Student: What is the target?

Tutor: A bacterial protein with a MerR-type helix-turn-helix domain. The site is mostly helical, mixing hydrophobic and charged side chains.

Student: The target sequence is: MHVQNYTPGEILEKVGKGLNRDKLAYFVREGYLQPQKVQRGGQVYKYYLESDLWILDRAMMYMEKYQTRPRAAFERARQEFQQTELKLE

The starting design, a 90-residue minibinder, is: DEEEEEEERLFQALKREARELLAELRRAVRRARSARAKLRILRRFRRRFRILRRKFGGSGSIRANAIFALVERFFERLQRRLREEEEAEQ

In silico complex, binder last:
Amino acid sequence: MHVQNYTPGEILEKVGKGLNRDKLAYFVREGYLQPQKVQRGGQVYKYYLESDLWILDRAMMYMEKYQTRPRAAFERARQEFQQTELKLE
Amino acid sequence: DEEEEEEERLFQALKREARELLAELRRAVRRARSARAKLRILRRFRRRFRILRRKFGGSGSIRANAIFALVERFFERLQRRLREEEEAEQ
């Protein structure tokens, strides 16, 4: 319930902003996102957390609006999430 | 752009109110004398949080939904710990 897991398709739908399967695969290949892998019925499925959704959405905003390089954009977005999480705990 | 500013404003307000609610919860739980009393306090604060979710929910904001998920995870962990404490007190 509270740890919402998202499929790649759900990520594409929720983020929008010109995100497509190729870009998402690129970000995962580069290590900017690390989806959880679950084996079911001989297949390996990728799932994303709520934090991944936040980080991706904000990173794409930074790349788009401020022309931030991808690695720096994801680092910034991850820092934002961590700071928000810390303030709540 | 106007919608982005609105989302930022609502997000900052939500973050502030969630932090305050959790700080209040922590103080109340520290003062409680038993696990059972702490569980009653937690139930009260979960009800208050539902009101906060209604106030800030419905925008589709990715960040707002993440705040809701973080707080619910905290509630679930605390509830599990307190139920274990209650059982040990028996």

How are changes judged?

Tutor: Against the baseline, the best design so far. Every structure and outcome here is computed, and nothing is measured. Changed residues are always the binder's, and the partners they touch are the target's.

Student: The first step is I62N with A66H. In binder helix 3, Ile62 rests on target Leu53 and Asp57, and Ala66 on Trp54.

Tutor: The pair is predicted to be harmful, and no reliable binding mode emerges. Polar side chains may suit this hydrophobic patch poorly.

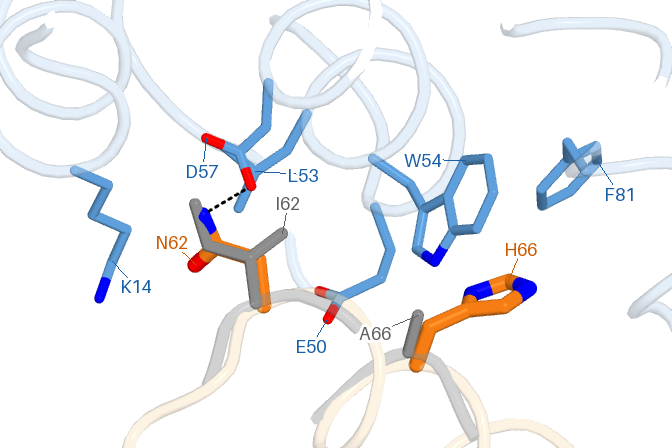
I62N and A66H near target Leu53, Trp54 and Asp57, with old side chains gray, new ones orange and target residues blue. Each close-up shows one of several predicted models, with close polar atoms joined by dashes; only those that persist from model to model count as bonds in the text.

Student: What about L70A and E76M? Leu70 touches Phe81, Glu85 and Leu88; Glu76 has no regular partner.

Tutor: They are expected to reduce affinity, leaving the placement uncertain. Alanine may be too short to cover that surface.

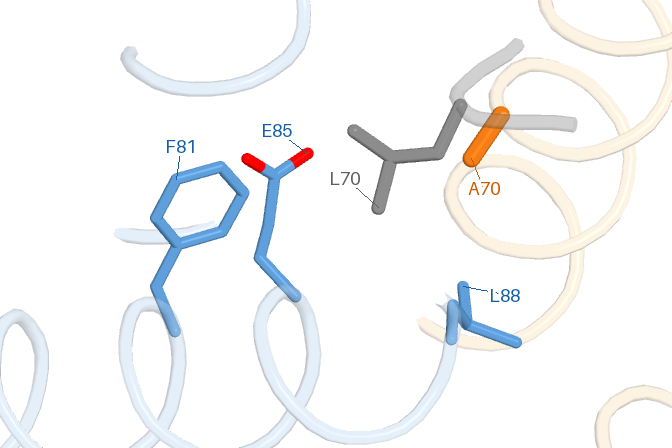
L70A beside target Phe81, Glu85 and Leu88.

Student: And K15L with N65E? Lys15, in helix 1, lies against Thr84 near the like-charged Lys87, while Asn65 grazes Glu50.

Tutor: These are predicted to be harmless, with no clear gain. Leu15 meets Thr84 and Leu86, Glu65 makes no lasting contact, and binder Arg73 reaches Val3. The starting design remains the baseline.

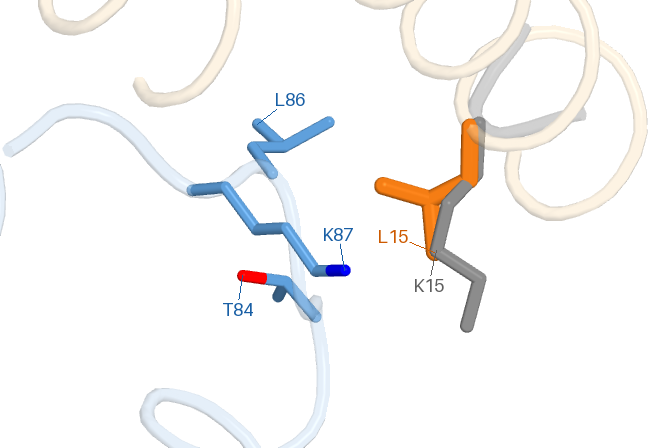
K15L with target Thr84, Leu86 and Lys87.

Student: Next come F56Y and N65S. Phe56, in helix 2, is off the interface, and Asn65 just brushes Glu50.

Tutor: Predicted binding is about the same. Tyr56 stays clear and Ser65 still skims Glu50, so there is probably little to gain or lose.

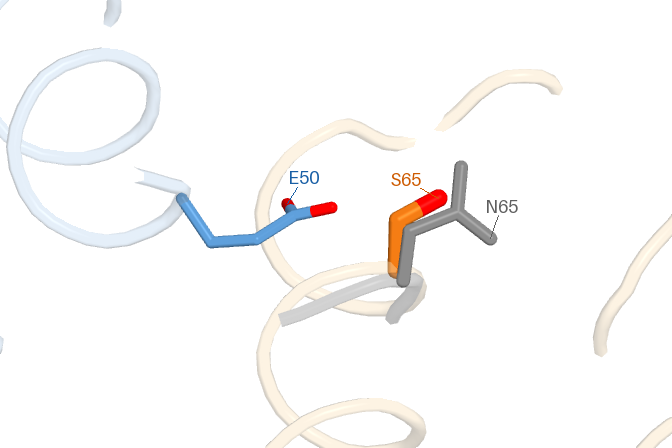
N65S near target Glu50.

Student: How about R73K and E76Q? Neither original residue holds a consistent contact.

Tutor: This step is predicted to be harmless. The replacements find no partners either, and the baseline stands.

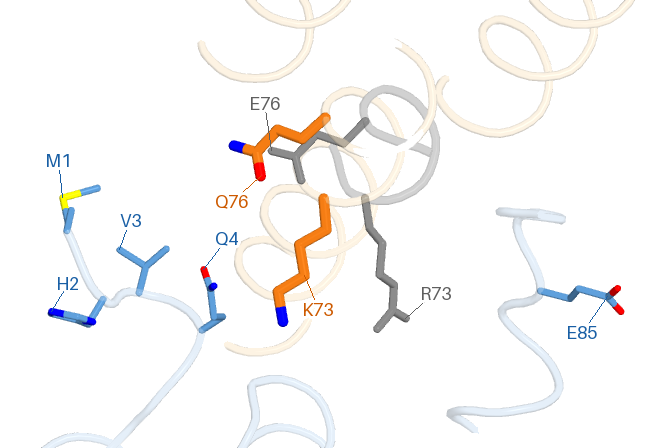
R73K and E76Q with target His2, Val3 and Glu85.

Student: Consider F11W with E72D. Phe11, in helix 1, leans on Trp54; Glu72 has no partner.

Tutor: That variant is expected to be a weaker binder, with no dependable fit. The larger ring might crowd Trp54.

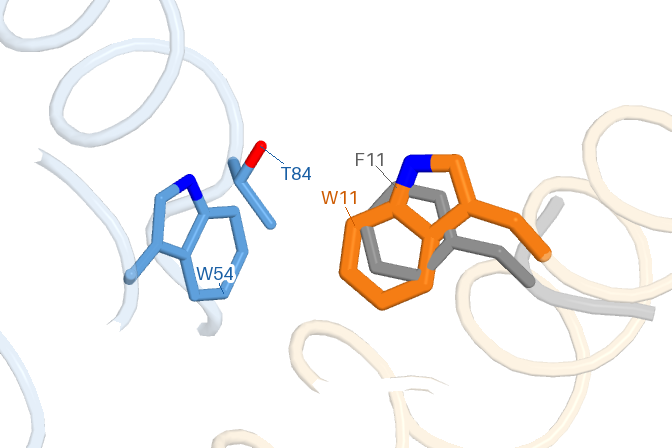
F11W near target Trp54 and Thr84.

Student: What if F11L, L22D, N65T and E72D come together? Phe11 touches Trp54, Leu22 in helix 1 touches Leu88, Asn65 grazes Glu50, and Glu72 is free.

Tutor: They are predicted to diminish binding sharply, and the arrangement becomes unclear. A charge against hydrophobic Leu88 is one suspect among four changes.

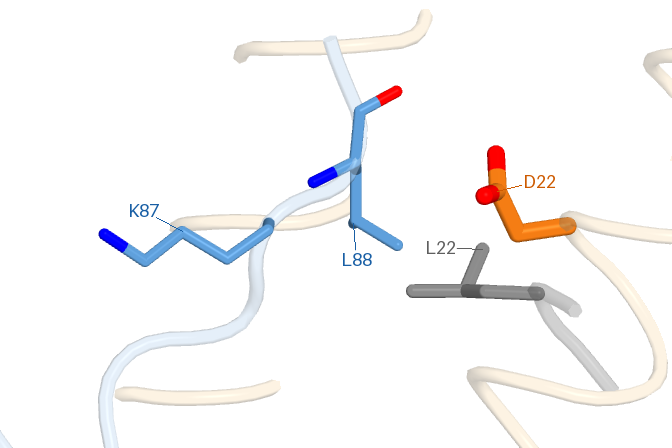
L22D beside target Lys87 and Leu88.

Student: Then A66R and L70F? Ala66 sits on Trp54, and Leu70 on Phe81, Glu85 and Leu88.

Tutor: A much weaker binder is expected, without a credible docking position. Both replacements are bulkier and may not fit.

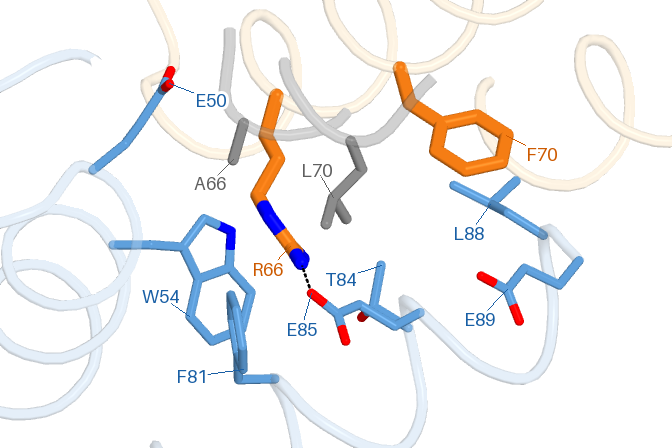
A66R and L70F among target Trp54, Phe81 and Leu88.

Student: Suppose A66R, at that Trp54 contact, is paired with E72N, where Glu72 touches nothing steadily.

Tutor: This is predicted to be very harmful too, again with no settled fit. The shared arginine is the likely problem, being long and charged beside an aromatic ring.

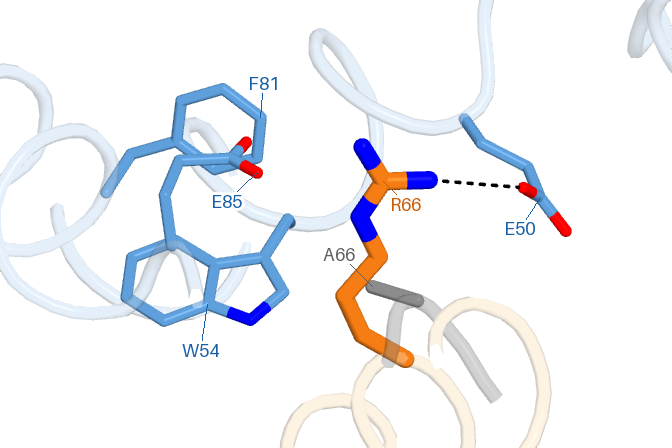
A66R near target Glu50, Trp54 and Phe81.

Student: What of R63Q, A69Q, L70I and E76Q? Arg63 lies on Trp54 and the like-charged Arg58, Ala69 brushes Glu50, Leu70 covers Phe81, Glu85 and Leu88, and Glu76 is free.

Tutor: Expected affinity drops steeply. Losing Arg63's packing or enlarging Ala69 could matter, but without a trustworthy structure the cause stays open.

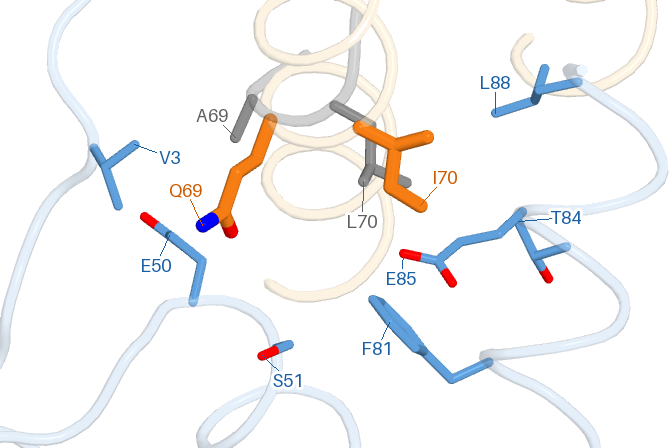
L70I and A69Q near target Glu50, Phe81 and Leu88.

Student: Now I62V and A66V. Ile62 contacts Leu53 and Asp57, and Ala66 contacts Trp54.

Tutor: Together they are predicted to boost binding greatly, and they enter the baseline. Val62 keeps both partners, while Val66 spans Glu50, Leu53 and Trp54. A compact hydrophobic side chain at 66 plausibly fills space without the bulk of histidine or arginine, though neither valine is tested alone.

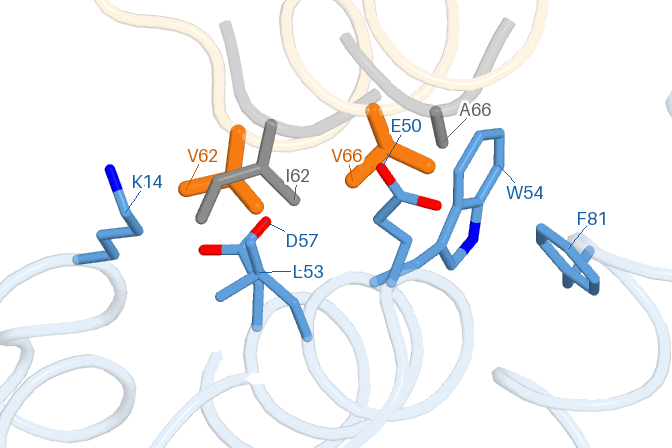
I62V and A66V against target Glu50, Leu53, Trp54 and Asp57.

Student: From there, F11E and V66R? Phe11 touches Trp54, and Val66 touches Glu50, Leu53 and Trp54.

Tutor: They are expected to reduce affinity severely, and no convincing complex forms. Both put charge beside Trp54, which probably prefers nonpolar cover.

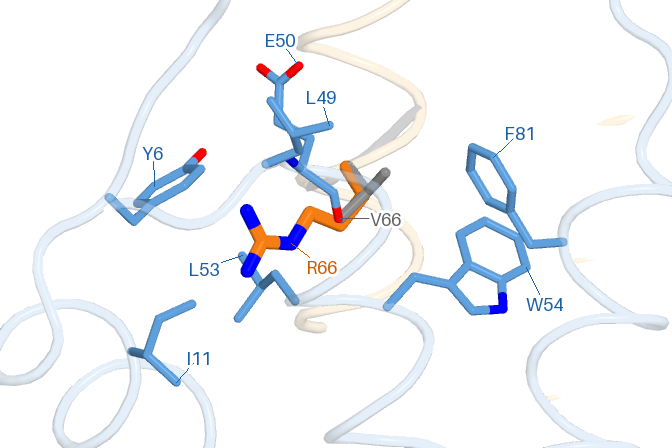
V66R, overlaid on the earlier design's pose, near target Glu50, Leu53 and Trp54.

Student: Take F11M, R26E, R63D and R77I. Phe11 meets Trp54, and Arg63 meets Trp54 and Arg58. Arg26 and Arg77 hydrogen-bond to the backbone of Lys87 and Leu88, respectively.

Tutor: The set is predicted to be highly harmful, with its position unresolved. Glutamate and isoleucine side chains cannot donate those hydrogen bonds, which may contribute. Putting an acid near Arg58 does not rescue it.

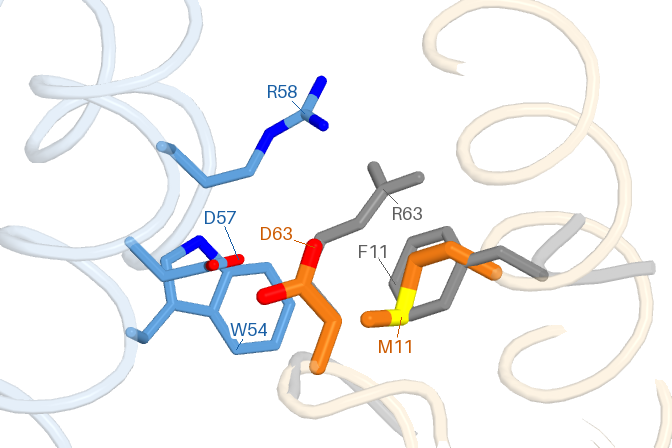
R63D and F11M, overlaid on the earlier design's pose, by target Trp54, Asp57 and Arg58.

Student: What about F11V, R46Y, R53K and E72F? Of the originals, only Phe11 touches the target, at Trp54.

Tutor: This is expected to be a stronger binder and becomes the baseline. None of the new residues makes a steady contact, so they offer no direct explanation. The binder shifts: its Glu4 trades a salt bridge with Lys65 for one with Arg58, Asp1 pairs with Lys65, and Glu7 nears the like-charged Asp57.

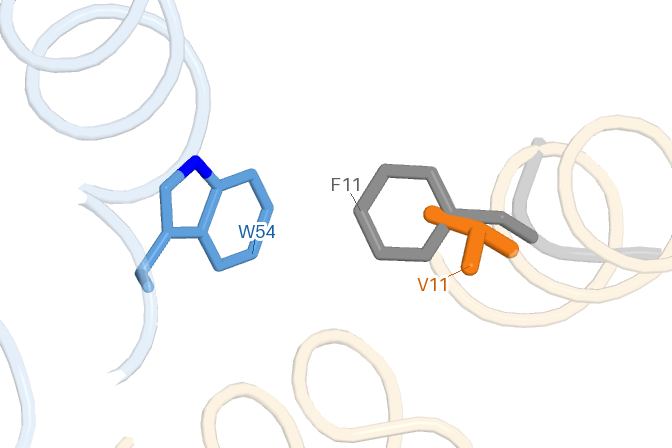
F11V near target Trp54.

Student: And L22Y with R26E? Leu22 rests on Leu88; Arg26 lies against Glu89 and bonds to the backbone of Leu88 and Glu89.

Tutor: They are predicted to diminish binding. The binder moves, and Tyr22 keeps Leu88 while bonding to Lys87's backbone, but Glu26 loses contact. An acid near Glu89 likely makes a poor substitute for arginine.

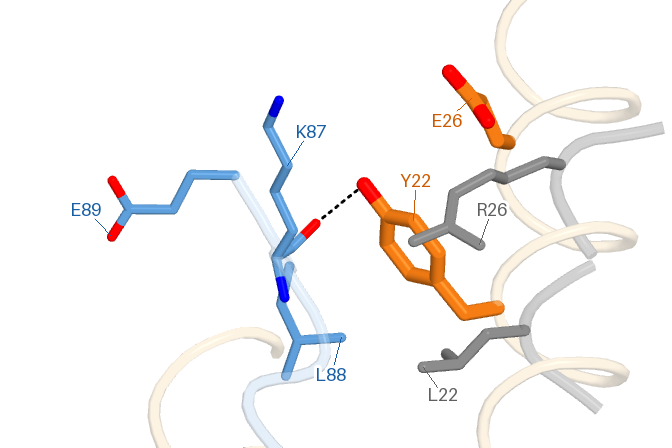
L22Y and R26E with target Lys87, Leu88 and Glu89.

Student: How do R19N and A69E fare? Arg19, in helix 1, lies along Lys87 and Leu88, and Ala69 now sits on Glu50.

Tutor: A far weaker binder is expected, with no well-defined placement. Glu69 may repel Glu50, and asparagine may lack Arg19's reach.

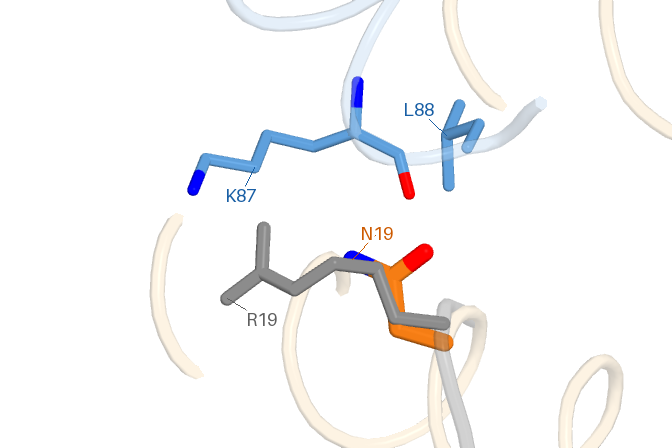
R19N, overlaid on the earlier design's pose, beside target Lys87 and Leu88.

Student: Next, K15L with L70I. Lys15 touches and hydrogen-bonds to Thr84; Leu70 contacts Phe81, Glu85 and Leu88.

Tutor: The pair is expected to enhance affinity and is carried forward. Leu15 covers Thr84 and Leu88, Ile70 keeps Phe81 and Leu88, and binder Glu4 gains Met61. Hydrophobic enclosure of Leu88 may help. Both changes appear earlier without a gain, so context seems to matter.

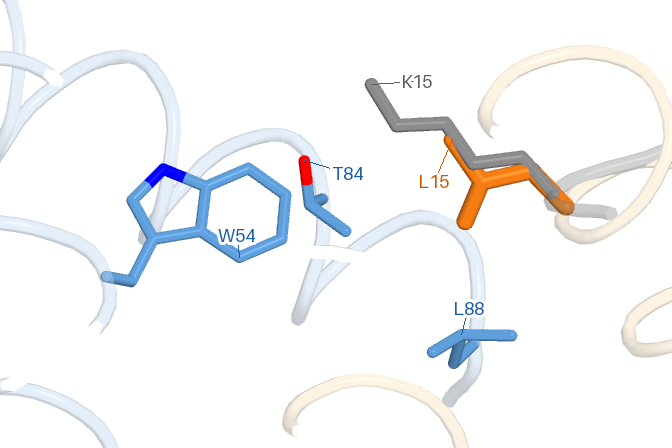
K15L near target Trp54, Thr84 and Leu88.

Student: What about R19G and V62F? Arg19 rests on Lys87 and bonds to its backbone; Val62 touches Leu53 and Asp57.

Tutor: These are predicted to diminish binding greatly. Gly19 hardly reaches the target, Phe62 meets Lys14 and Leu53, and binder Ala69 and Arg73 both lose Glu50. The ring may displace helix 3, while glycine could loosen helix 1.

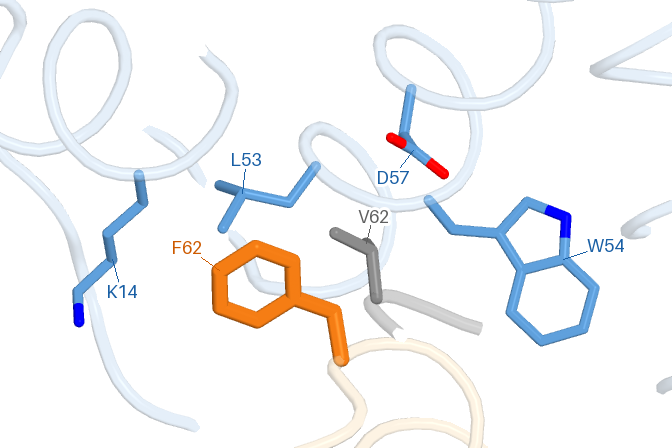
V62F among target Lys14, Leu53, Trp54 and Asp57.

Student: And R19Q with E76D? Arg19 has that same hold on Lys87, and Glu76 has no partner.

Tutor: They are predicted to be harmless, leaving the baseline in place. Gln19 preserves the packing and hydrogen bond, and Asp76 grazes His2. Length and a hydrogen-bond donor seem to matter more at 19 than charge.

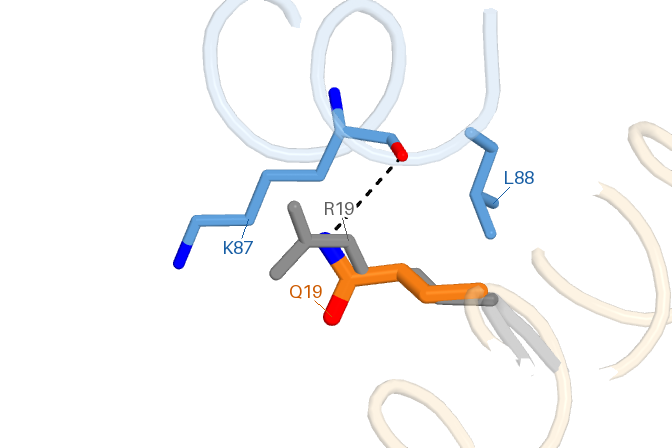
R19Q beside target Lys87 and Leu88.

Student: Which design is best overall?

Tutor: The one carrying F11V, K15L, R46Y, R53K, I62V, A66V, L70I and E72F. It is expected to be a far stronger binder than the start, and its interface is predicted with confidence.

Its sequence is: DEEEEEEERLVQALLREARELLAELRRAVRRARSARAKLRILRRFYRRFRILKRKFGGSGSVRANVIFAIVFRFFERLQRRLREEEEAEQ

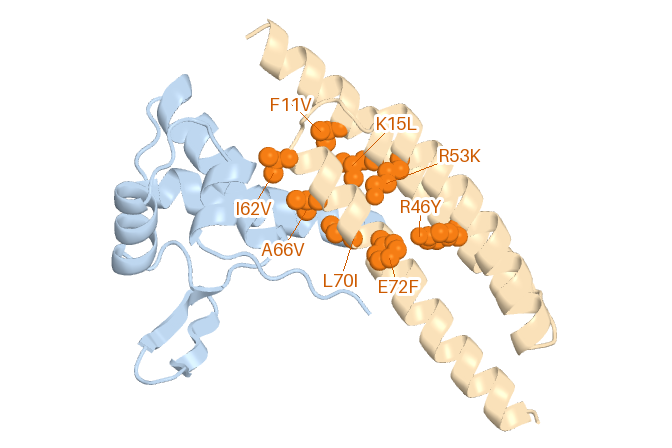
The final complex, with the target pale blue, the binder pale orange and side chains that differ from the start as orange spheres.

Student: So what does this target want?

Tutor: The predictions favor compact hydrophobic side chains on helix 3: Val62, Val66, Ile67 and Ile70 cover target Leu53, Trp54, Phe81 and Leu88, with Arg63 also lying on Trp54. From helix 1, Leu15 and Leu22 close around Leu88, while long hydrogen-bond donors at 19 and 26 hold the target's terminal backbone. At the edges, binder Asp1 pairs with Lys65 and Arg73 with Glu50.

They disfavor bulky or polar residues at 62 and 66, alanine or phenylalanine at 70, short residues at 19, and acids at 22, 26, 63 or 69. Every step combines changes, so each individual preference remains an inference.